# Fitting a minibinder to a charged helical face of RaiA

Much of this site on RaiA, the bacterial ribosome-associated translation inhibitor, is comfortable in water. Its helices display carboxylates, lysines and small polar groups, along with a histidine and a phenylalanine. A binder has to cover that surface while replacing the hydrogen bonds of the water it displaces. Every verdict on binding here is a prediction, and the structures too are computed rather than measured.

Target sequence: MPVRIDAKGSKLSDSTKDHIEDSCTKLNNFFDKITDIEVILDTQEKHKHATTVEVVIRVPNQRLAGKGETVDGNLFKAIDEAIAKAETQLKKHHDKLLDHR

Starting minibinder, 93 residues: NALVRELDRFIAGLKGYLALLKAGRLTPRQQVRVKYLMSDSLKELPNAEWSEEALEMKSQFKRAMEAGDYEKMEAVLERYIAFLESVRARAAQ

Predicted complex (target, then binder):
């Protein structure tokens, strides 16, 4: 399952990239219908502490997304917020599939 | 204090895995679980500096896993537990 990271306006440390990849792999361990995950980080050049993060999870016939934004410059919290929101959408999607009967 | 309770839960879990690692009984699947537990404990950290420090230790643990370096895995896990204990101590004040 591919994970694509697109960071705009700043570079990500190797430790941050590792965390994103690990978090996405963890999701795939619990939901095996994921085709790919894209993580888009956008840091405004003038404000290094202002980053928006979007996590896009693709499953067959659907696009599920979650967004986060830095508070007090904490990029890790923004990343985890985006992942948690995308995971919530993924769980809702998975629950609907179980109810298709 | 919900933060202290959550940190205690993470610390106890990681200490359990450390004991298995010291006994030569930490399986590759359990090594992955340690890495994910480190990731989950990061959610409790209140500032970016601590989050960055924890992320670096997790990355070192991941590299030690990939190298099969059990001495490094042990050293990093001990360091991570001590780090969480210091965070817990500050949160308890």
């Amino acid at each position: 399952m591919p994970v694509r990271i697109d960071a705009k306006g700043s570079k990500l440390s190797d430790s941050t990239k590792d965390h994103i990849e690990d978090s996405c792999t963890k999701l795939n361990n619990f939901f095996d219908k994921i085709t790919d995950i894209e993580v888009i980080l956008d840091t405004q050049e003038k404000h290094k502490h202002a980053t928006t993060v979007e996590v896009v999870i693709r499953v067959p016939n659907q696009r599920l997304a979650g967004k986060g934004e830095t508070v007090d410059g904490n990029l890790f919290k923004a990343i985890d917020e985006a992942i948690a929101k995308a995971e919530t959408q993924l769980k809702k999607h998975h629950d609907k599939l179980l109810d298709h009967r | 204090n919900a933060l202290v309770r959550e940190l205690d839960r993470f610390i106890a879990g990681l200490k359990g895995y450390l004991a298995l690692l010291k006994a030569g009984r930490l399986t590759p699947r359990q090594q992955v679980r340690v890495k994910y537990l480190m990731s989950d404990s990061l959610k409790e950290l209140p500032n970016a500096e601590w989050s960055e420090e924890a992320l670096e230790m997790k990355s070192q643990f991941k590299r030690a896993m990939e190298a099969g370096d059990y001495e490094k895995m042990e050293a990093v896990l001990e360091r991570y537990i001590a780090f969480l204990e210091s965070v817990r101590a500050r949160a308890a004040q």

At the start, the binder's helix 2 meets target D22, K26, N29, F76, K77 and D80, and the following loop hydrogen-bonds to target K77. Helix 3 lies against target S15, D18, H19, D22, N74 and F76. Substitutions are always in the binder, and each round is compared with its parent, the best design up to that point.

## Round 1: S51F

S51F puts a large aromatic ring on helix 3, where serine rests against target F76. As far as binding goes, the substitution is predicted to be detrimental, and serine stays. The variant has no reliable pose to inspect, but there may simply be too little room for a second ring here.

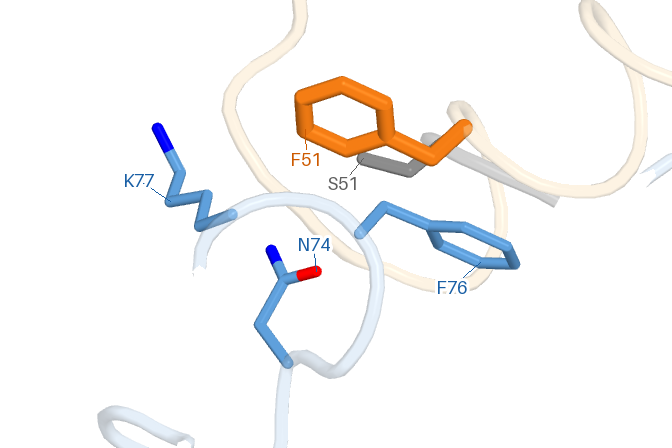
S51F beside target N74, F76 and K77, with the old side chain gray, the new one orange and target residues blue. These views use one predicted model apiece and draw its polar contacts as dashes; the discussion ignores those that don't recur across predictions.

## Round 2: L55T

L55T replaces a helix 3 leucine that touches both target H19 and F76. The prediction places it far below the parent, which is kept. No convincing complex forms in the model. Threonine is shorter, more polar and less suited to a helix, so it could compromise either the packing or the backbone beneath it.

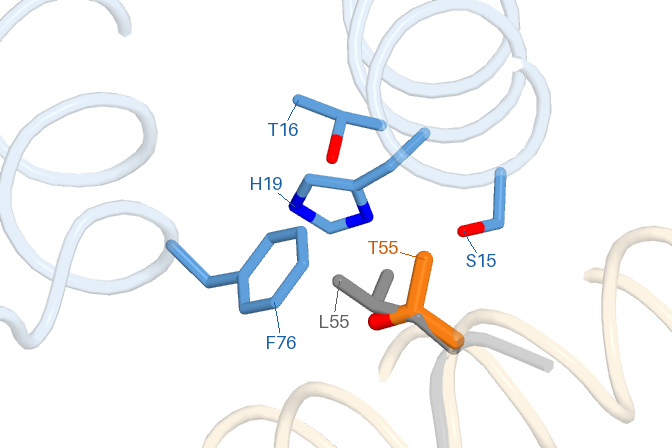
L55T with target S15, T16, H19 and F76.

## Round 3: L42N

L42N exchanges the helix 2 leucine lying against target F76 for a polar amide. According to the prediction, this variant binds better, and it becomes the parent. N42 still contacts target F76, binder K43 now joins it there, and binder K62 adds a salt bridge to target E21. The benefit may come from a small adjustment in how the helices sit.

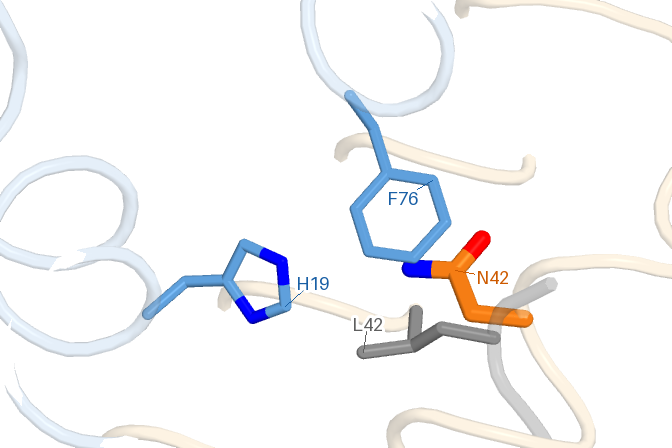
L42N near target H19 and F76.

## Round 4: D40I+L55Q

D40I removes a helix 2 carboxylate that only grazes target K26 in this parent, while L55Q puts an amide where leucine meets target H19 and F76. Predicted affinity is far lower, and neither substitution is kept. There is no trustworthy pose. Losing the leucine's hydrophobic surface would fit round 2, although D40I may contribute.

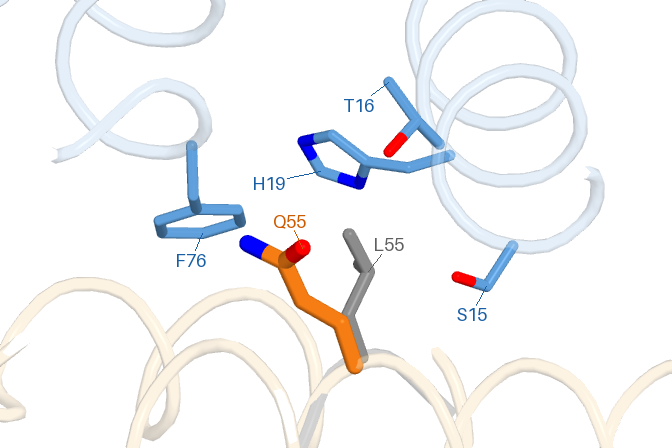
L55Q, overlaid on the parent's pose, with target S15, T16, H19 and F76.

## Round 5: N42I+L55K+K58H

Here three interface residues change. Binder N42 touches target F76, L55 spans target H19 and F76, and K58 on helix 3 hydrogen-bonds to target H19 and pairs with target D22. The mutant is expected to bind far less avidly, so the parent stands. It cannot be placed with confidence. A charge in the leucine's place and a weakened salt bridge are both plausible costs.

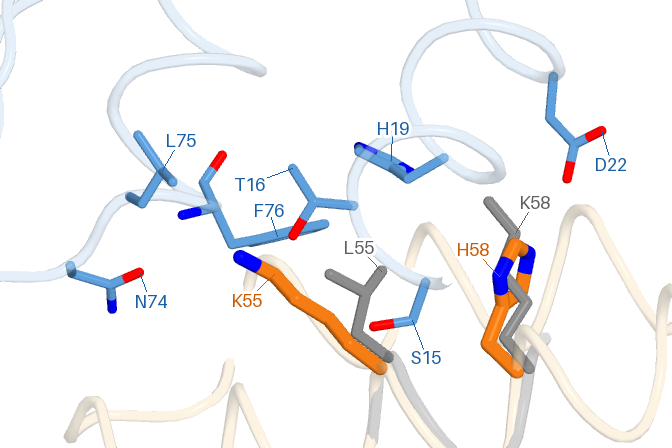
L55K+K58H, overlaid on the parent's pose, with target S15, T16, H19, D22, N74, L75 and F76.

## Round 6: L55A+M73Q+R90A

L55A trims the leucine against target H19 and F76 to a methyl group. M73Q and R90A alter helix 4 residues that have no consistent target contact. For predicted binding, the combination is strongly detrimental, and it is set aside. With no dependable pose, this round alone cannot separate lost interface packing from a disturbed binder fold.

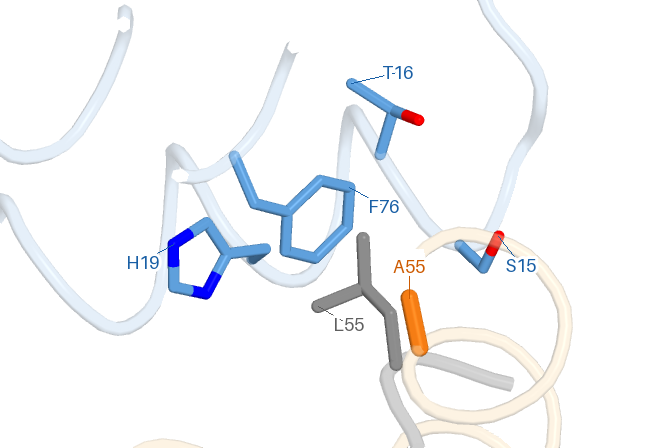
L55A with target S15, T16, H19 and F76.

## Round 7: L55A

L55A now comes alone, shortening the same side chain against target H19 and F76. The calculation ranks it far below the parent, so leucine stays. Again the complex is ill defined. This substitution is enough for a large loss without the helix 4 changes, which suggests that this parent relies on the leucine as a hydrophobic anchor.

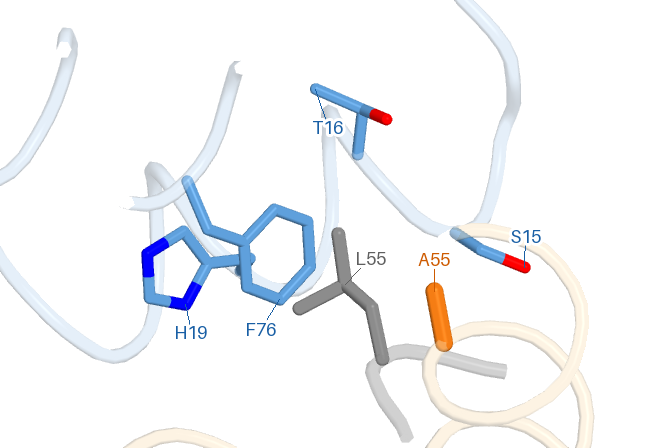
The single substitution L55A beside target S15, T16, H19 and F76.

## Round 8: N42D+L45V+K62Q

N42D puts a carboxylate where asparagine touches target F76, and L45V changes the loop residue whose backbone bonds to target K77. K62Q neutralizes a helix 3 lysine paired with target D18, E21 and D22. The variant is predicted to bind far worse and is dropped. No pose is reliable, but making the binder more negative opposite an acidic patch is a likely liability.

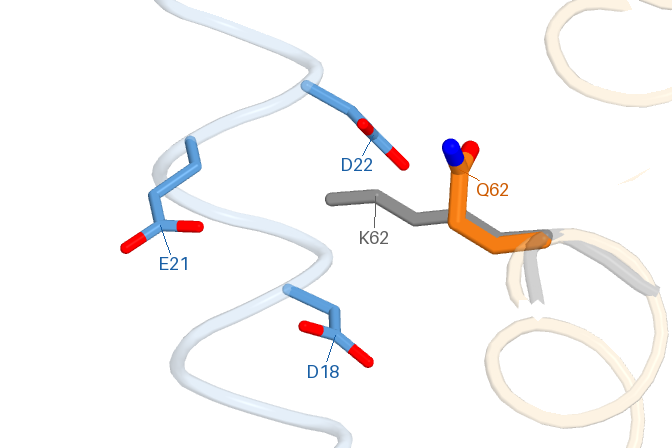
K62Q, overlaid on the parent's pose, with target D18, E21 and D22.

## Round 9: S39L+E44V

Both substitutions add hydrocarbon to helix 2, where S39 only brushes target H19 and F76, and E44 has no steady target partner. Computed affinity is far higher, and the pair is carried forward.

L39 lies against target D22 and S23, while V44 just reaches target K77. Binder E52 takes over contact with target F76 from binder N42 and K43. The latter makes a backbone bond to target K77 but approaches the like charge of target K26, and binder K58 loses its hydrogen bond to target H19. Leucine probably fills space that serine leaves open, although its effect is not separated from the valine's.

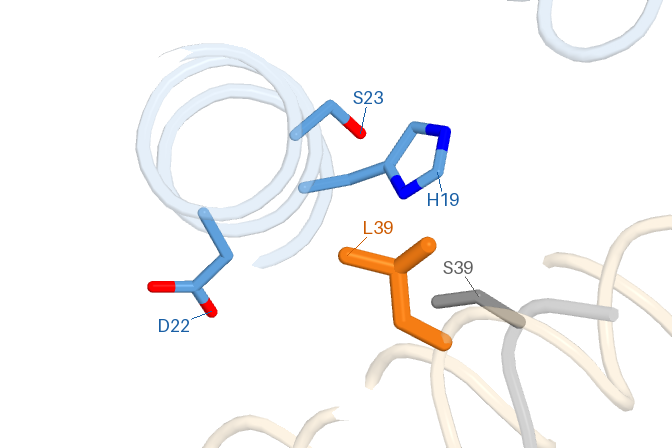
S39L with target H19, D22 and S23.

## Round 10: K58H+K62N

This pair replaces two helix 3 lysines: K58, salt-bridged to target D22, and K62, salt-bridged to target D18 and D22. The mutant is expected to bind less avidly, so both lysines stay. H58 and N62 each hydrogen-bond to target D22, and H58 also rests on target D18 and D22, while binder L39 loses target S23. Neutral hydrogen bonds seem an incomplete replacement for charge pairing here.

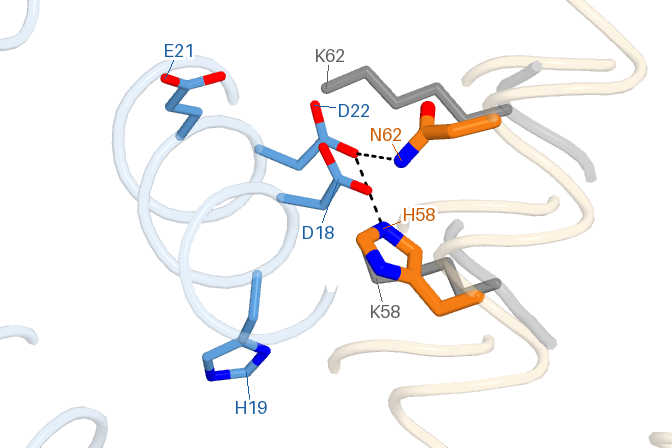
K58H+K62N opposite target D18, H19, E21 and D22.

## Round 11: Y36E+D40I+R63A

On helix 2, Y36 lies along target K26 and hydrogen-bonds to target N29, and D40 now forms a salt bridge with that lysine. On helix 3, R63 pairs with target D18. Replacing all three is strongly detrimental to modelled binding, and the parent is retained. The variant has no well-defined pose. Losing an aromatic surface and two salt bridges could explain the result, in unknown proportions.

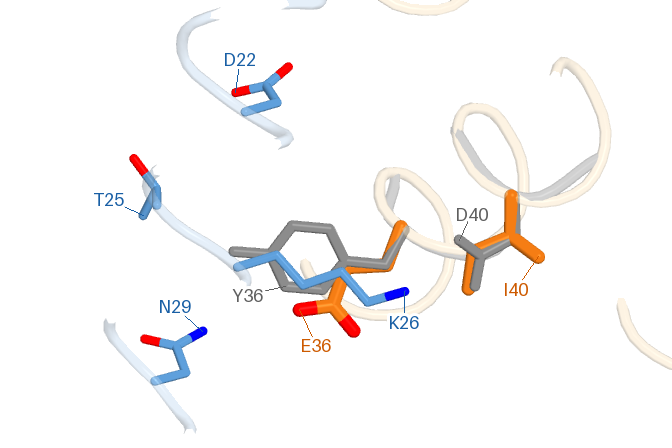
Y36E+D40I, overlaid on the parent's pose, with target D22, T25, K26 and N29.

## Round 12: D40N+K43T+R63Y

Three charged side chains become neutral. Binder D40 and R63 pair with target K26 and D18 respectively, while binder K43 sits near target K26 and makes a backbone bond to target K77. The prediction puts the variant far below the parent, and it is not kept.

N40 holds a hydrogen bond to target K26, but T43 only skims target F76, K77 and D80, and Y63 hardly reaches target D18. Binder A48 loses target N74, and binder S51 and E52 lose target F76. Instead, binder N47, W50 and E52 meet target N74, F76 and S13 respectively. The binder appears to slip into a less favorable seating.

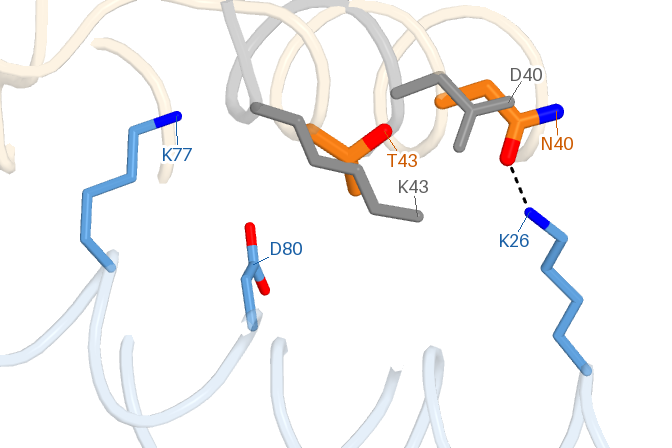
D40N+K43T with target K26, K77 and D80.

## Round 13: L39M+E56H+K58N

L39M changes the leucine against target D22 and S23, E56H alters a helix 3 residue grazing target S15, and K58N replaces a lysine paired with target D22. According to the prediction, the variant binds worse, and the parent stays.

M39 and H56 reproduce their predecessors' contacts, whereas N58 has no consistent partner. Binder N42 replaces binder E52 on target F76, and binder K62 settles against target D18. The missing salt bridge is the simplest explanation, though it is not tested alone.

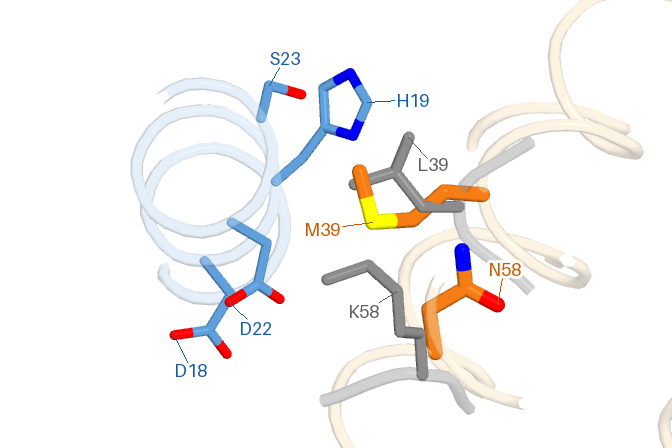
L39M+K58N with target D18, H19, D22 and S23.

## Round 14: L55A+K58L

L55A shortens the leucine on target H19 and F76, and K58L removes the charge paired with target D22. Predicted affinity is similar to that of the parent, which is kept. A55 touches target S15 and F76, L58 scarcely reaches target D22, and binder N42 now covers target H19. The contrast with round 7 suggests that S39L+E44V has eased the dependence on L55, although K58L could also be compensating.

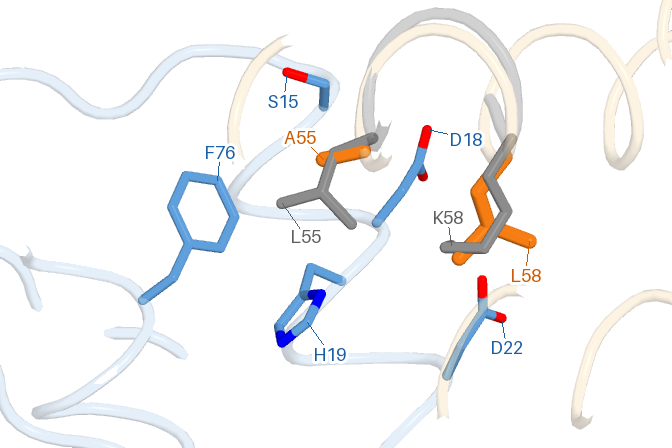
L55A+K58L with target S15, D18, H19, D22 and F76.

## Round 15: V32E+Y36F+A64G

Y36F takes the hydroxyl from the tyrosine that contacts target K26 and N29. Binder V32 on helix 2 and A64 on helix 3 have no steady target contacts. The mutant is expected to bind about as well as the parent and is not adopted. F36 stays against target K26 without the bond to target N29, E32 brushes target T25 and N29, and G64 remains unengaged. The ring probably matters more than its hydroxyl.

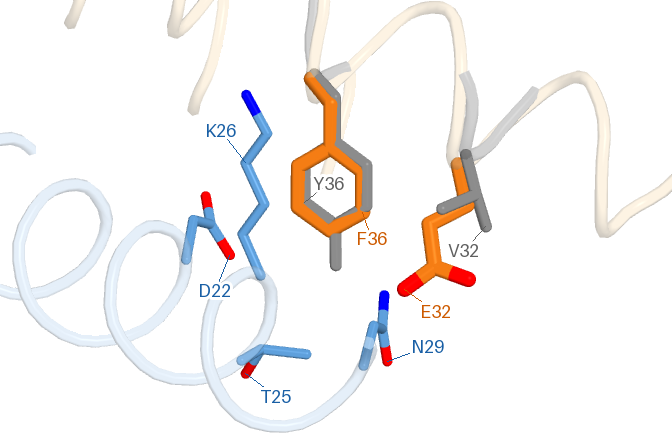
V32E+Y36F with target D22, T25, K26 and N29.

## Round 16: A19E+L21A+L55A

A19E and L21A change binder helix 1 residues with no lasting target contact, while L55A again trims the leucine on target H19 and F76. As far as predicted binding goes, the set is beneficial, and it becomes the parent.

A55 keeps target F76, binder N42 picks up target H19, and binder K62 adds packing against target D18. Binder E19 and A21 still make no steady contact. The contacts do not clearly explain the gain, and an indirect effect from helix 1 is possible.

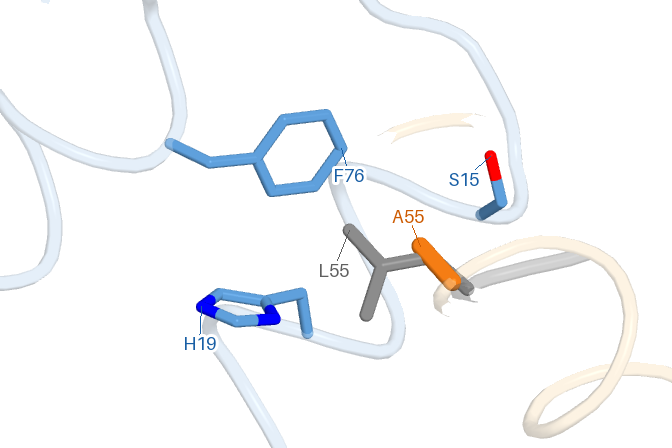
L55A with target S15, H19 and F76.

## Round 17: L39T

L39T puts a shorter, polar side chain where leucine now spans target H19, D22 and S23. The calculation places it below the parent, and leucine stays. T39 retains only target S23. Binder K58 gains a hydrogen bond to the backbone of target D18, while binder K62 loses its packing on that residue. This single change supports the idea that leucine's reach is useful here.

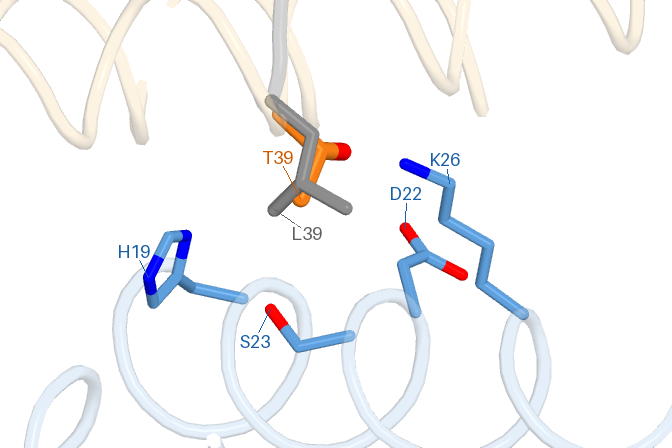
L39T with target H19, D22, S23 and K26.

## Round 18: K35A

K35A truncates a helix 2 lysine that both lies against target D22 and forms a salt bridge with it. The variant is predicted to bind far worse, so the parent stands. No credible pose remains. Binder K58 and K62 apparently cannot cover for the loss, perhaps because they approach target D22 from helix 3 while K35 tethers helix 2.

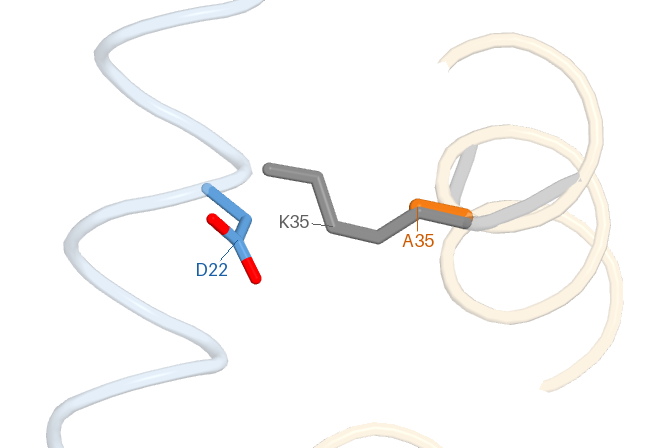
K35A, overlaid on the parent's pose, with target D22.

## The resulting design

The best design of the series is the round 16 variant, which differs from the start by A19E+L21A+S39L+L42N+E44V+L55A. It is predicted to bind far better than the starting design, and its interface is modelled with confidence.

Final sequence: NALVRELDRFIAGLKGYLELAKAGRLTPRQQVRVKYLMLDSNKVLPNAEWSEEAAEMKSQFKRAMEAGDYEKMEAVLERYIAFLESVRARAAQ

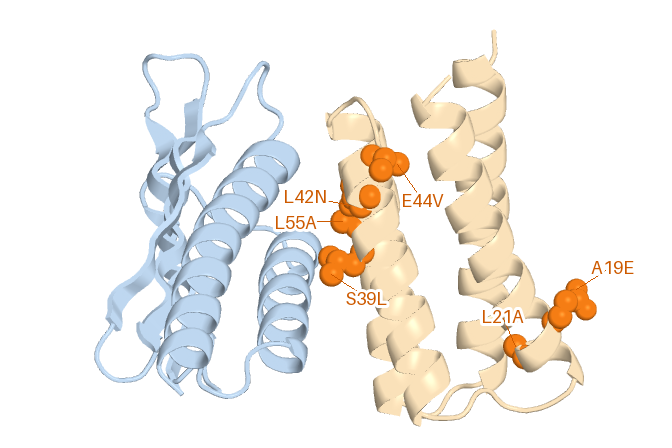
The whole final complex, with the target pale blue, the binder pale orange and side chains that differ from the start as orange spheres.

## What RaiA wants from a binder

The predictions favor positive charge facing target D18, E21 and D22, supplied by binder K35, K58, K62 and R63. The case for K35 is the cleanest because it is tested alone. The others change only in combinations, and K58 is dispensable in one of them. Opposite target K26, the preferred designs carry an aspartate at binder position 40 and an aromatic ring at 36, where the hydroxyl appears optional.

They also favor well-fitted packing around target H19, S23 and F76. On the binder, that means leucine at 39, asparagine over leucine at 42, and a small residue such as serine at 51, with backbone bonds from positions 43 and 45 to target K77 alongside. Position 55 depends on context: every variant lacking its leucine fares far worse before S39L+E44V, whereas alanine is accommodated in two combinations afterwards.

The changes to avoid, by these predictions, are removing binder K35, stripping several charge pairs at once, putting a bulky ring at 51, shortening 39 to threonine, and giving up L55 before the interface has other hydrophobic support.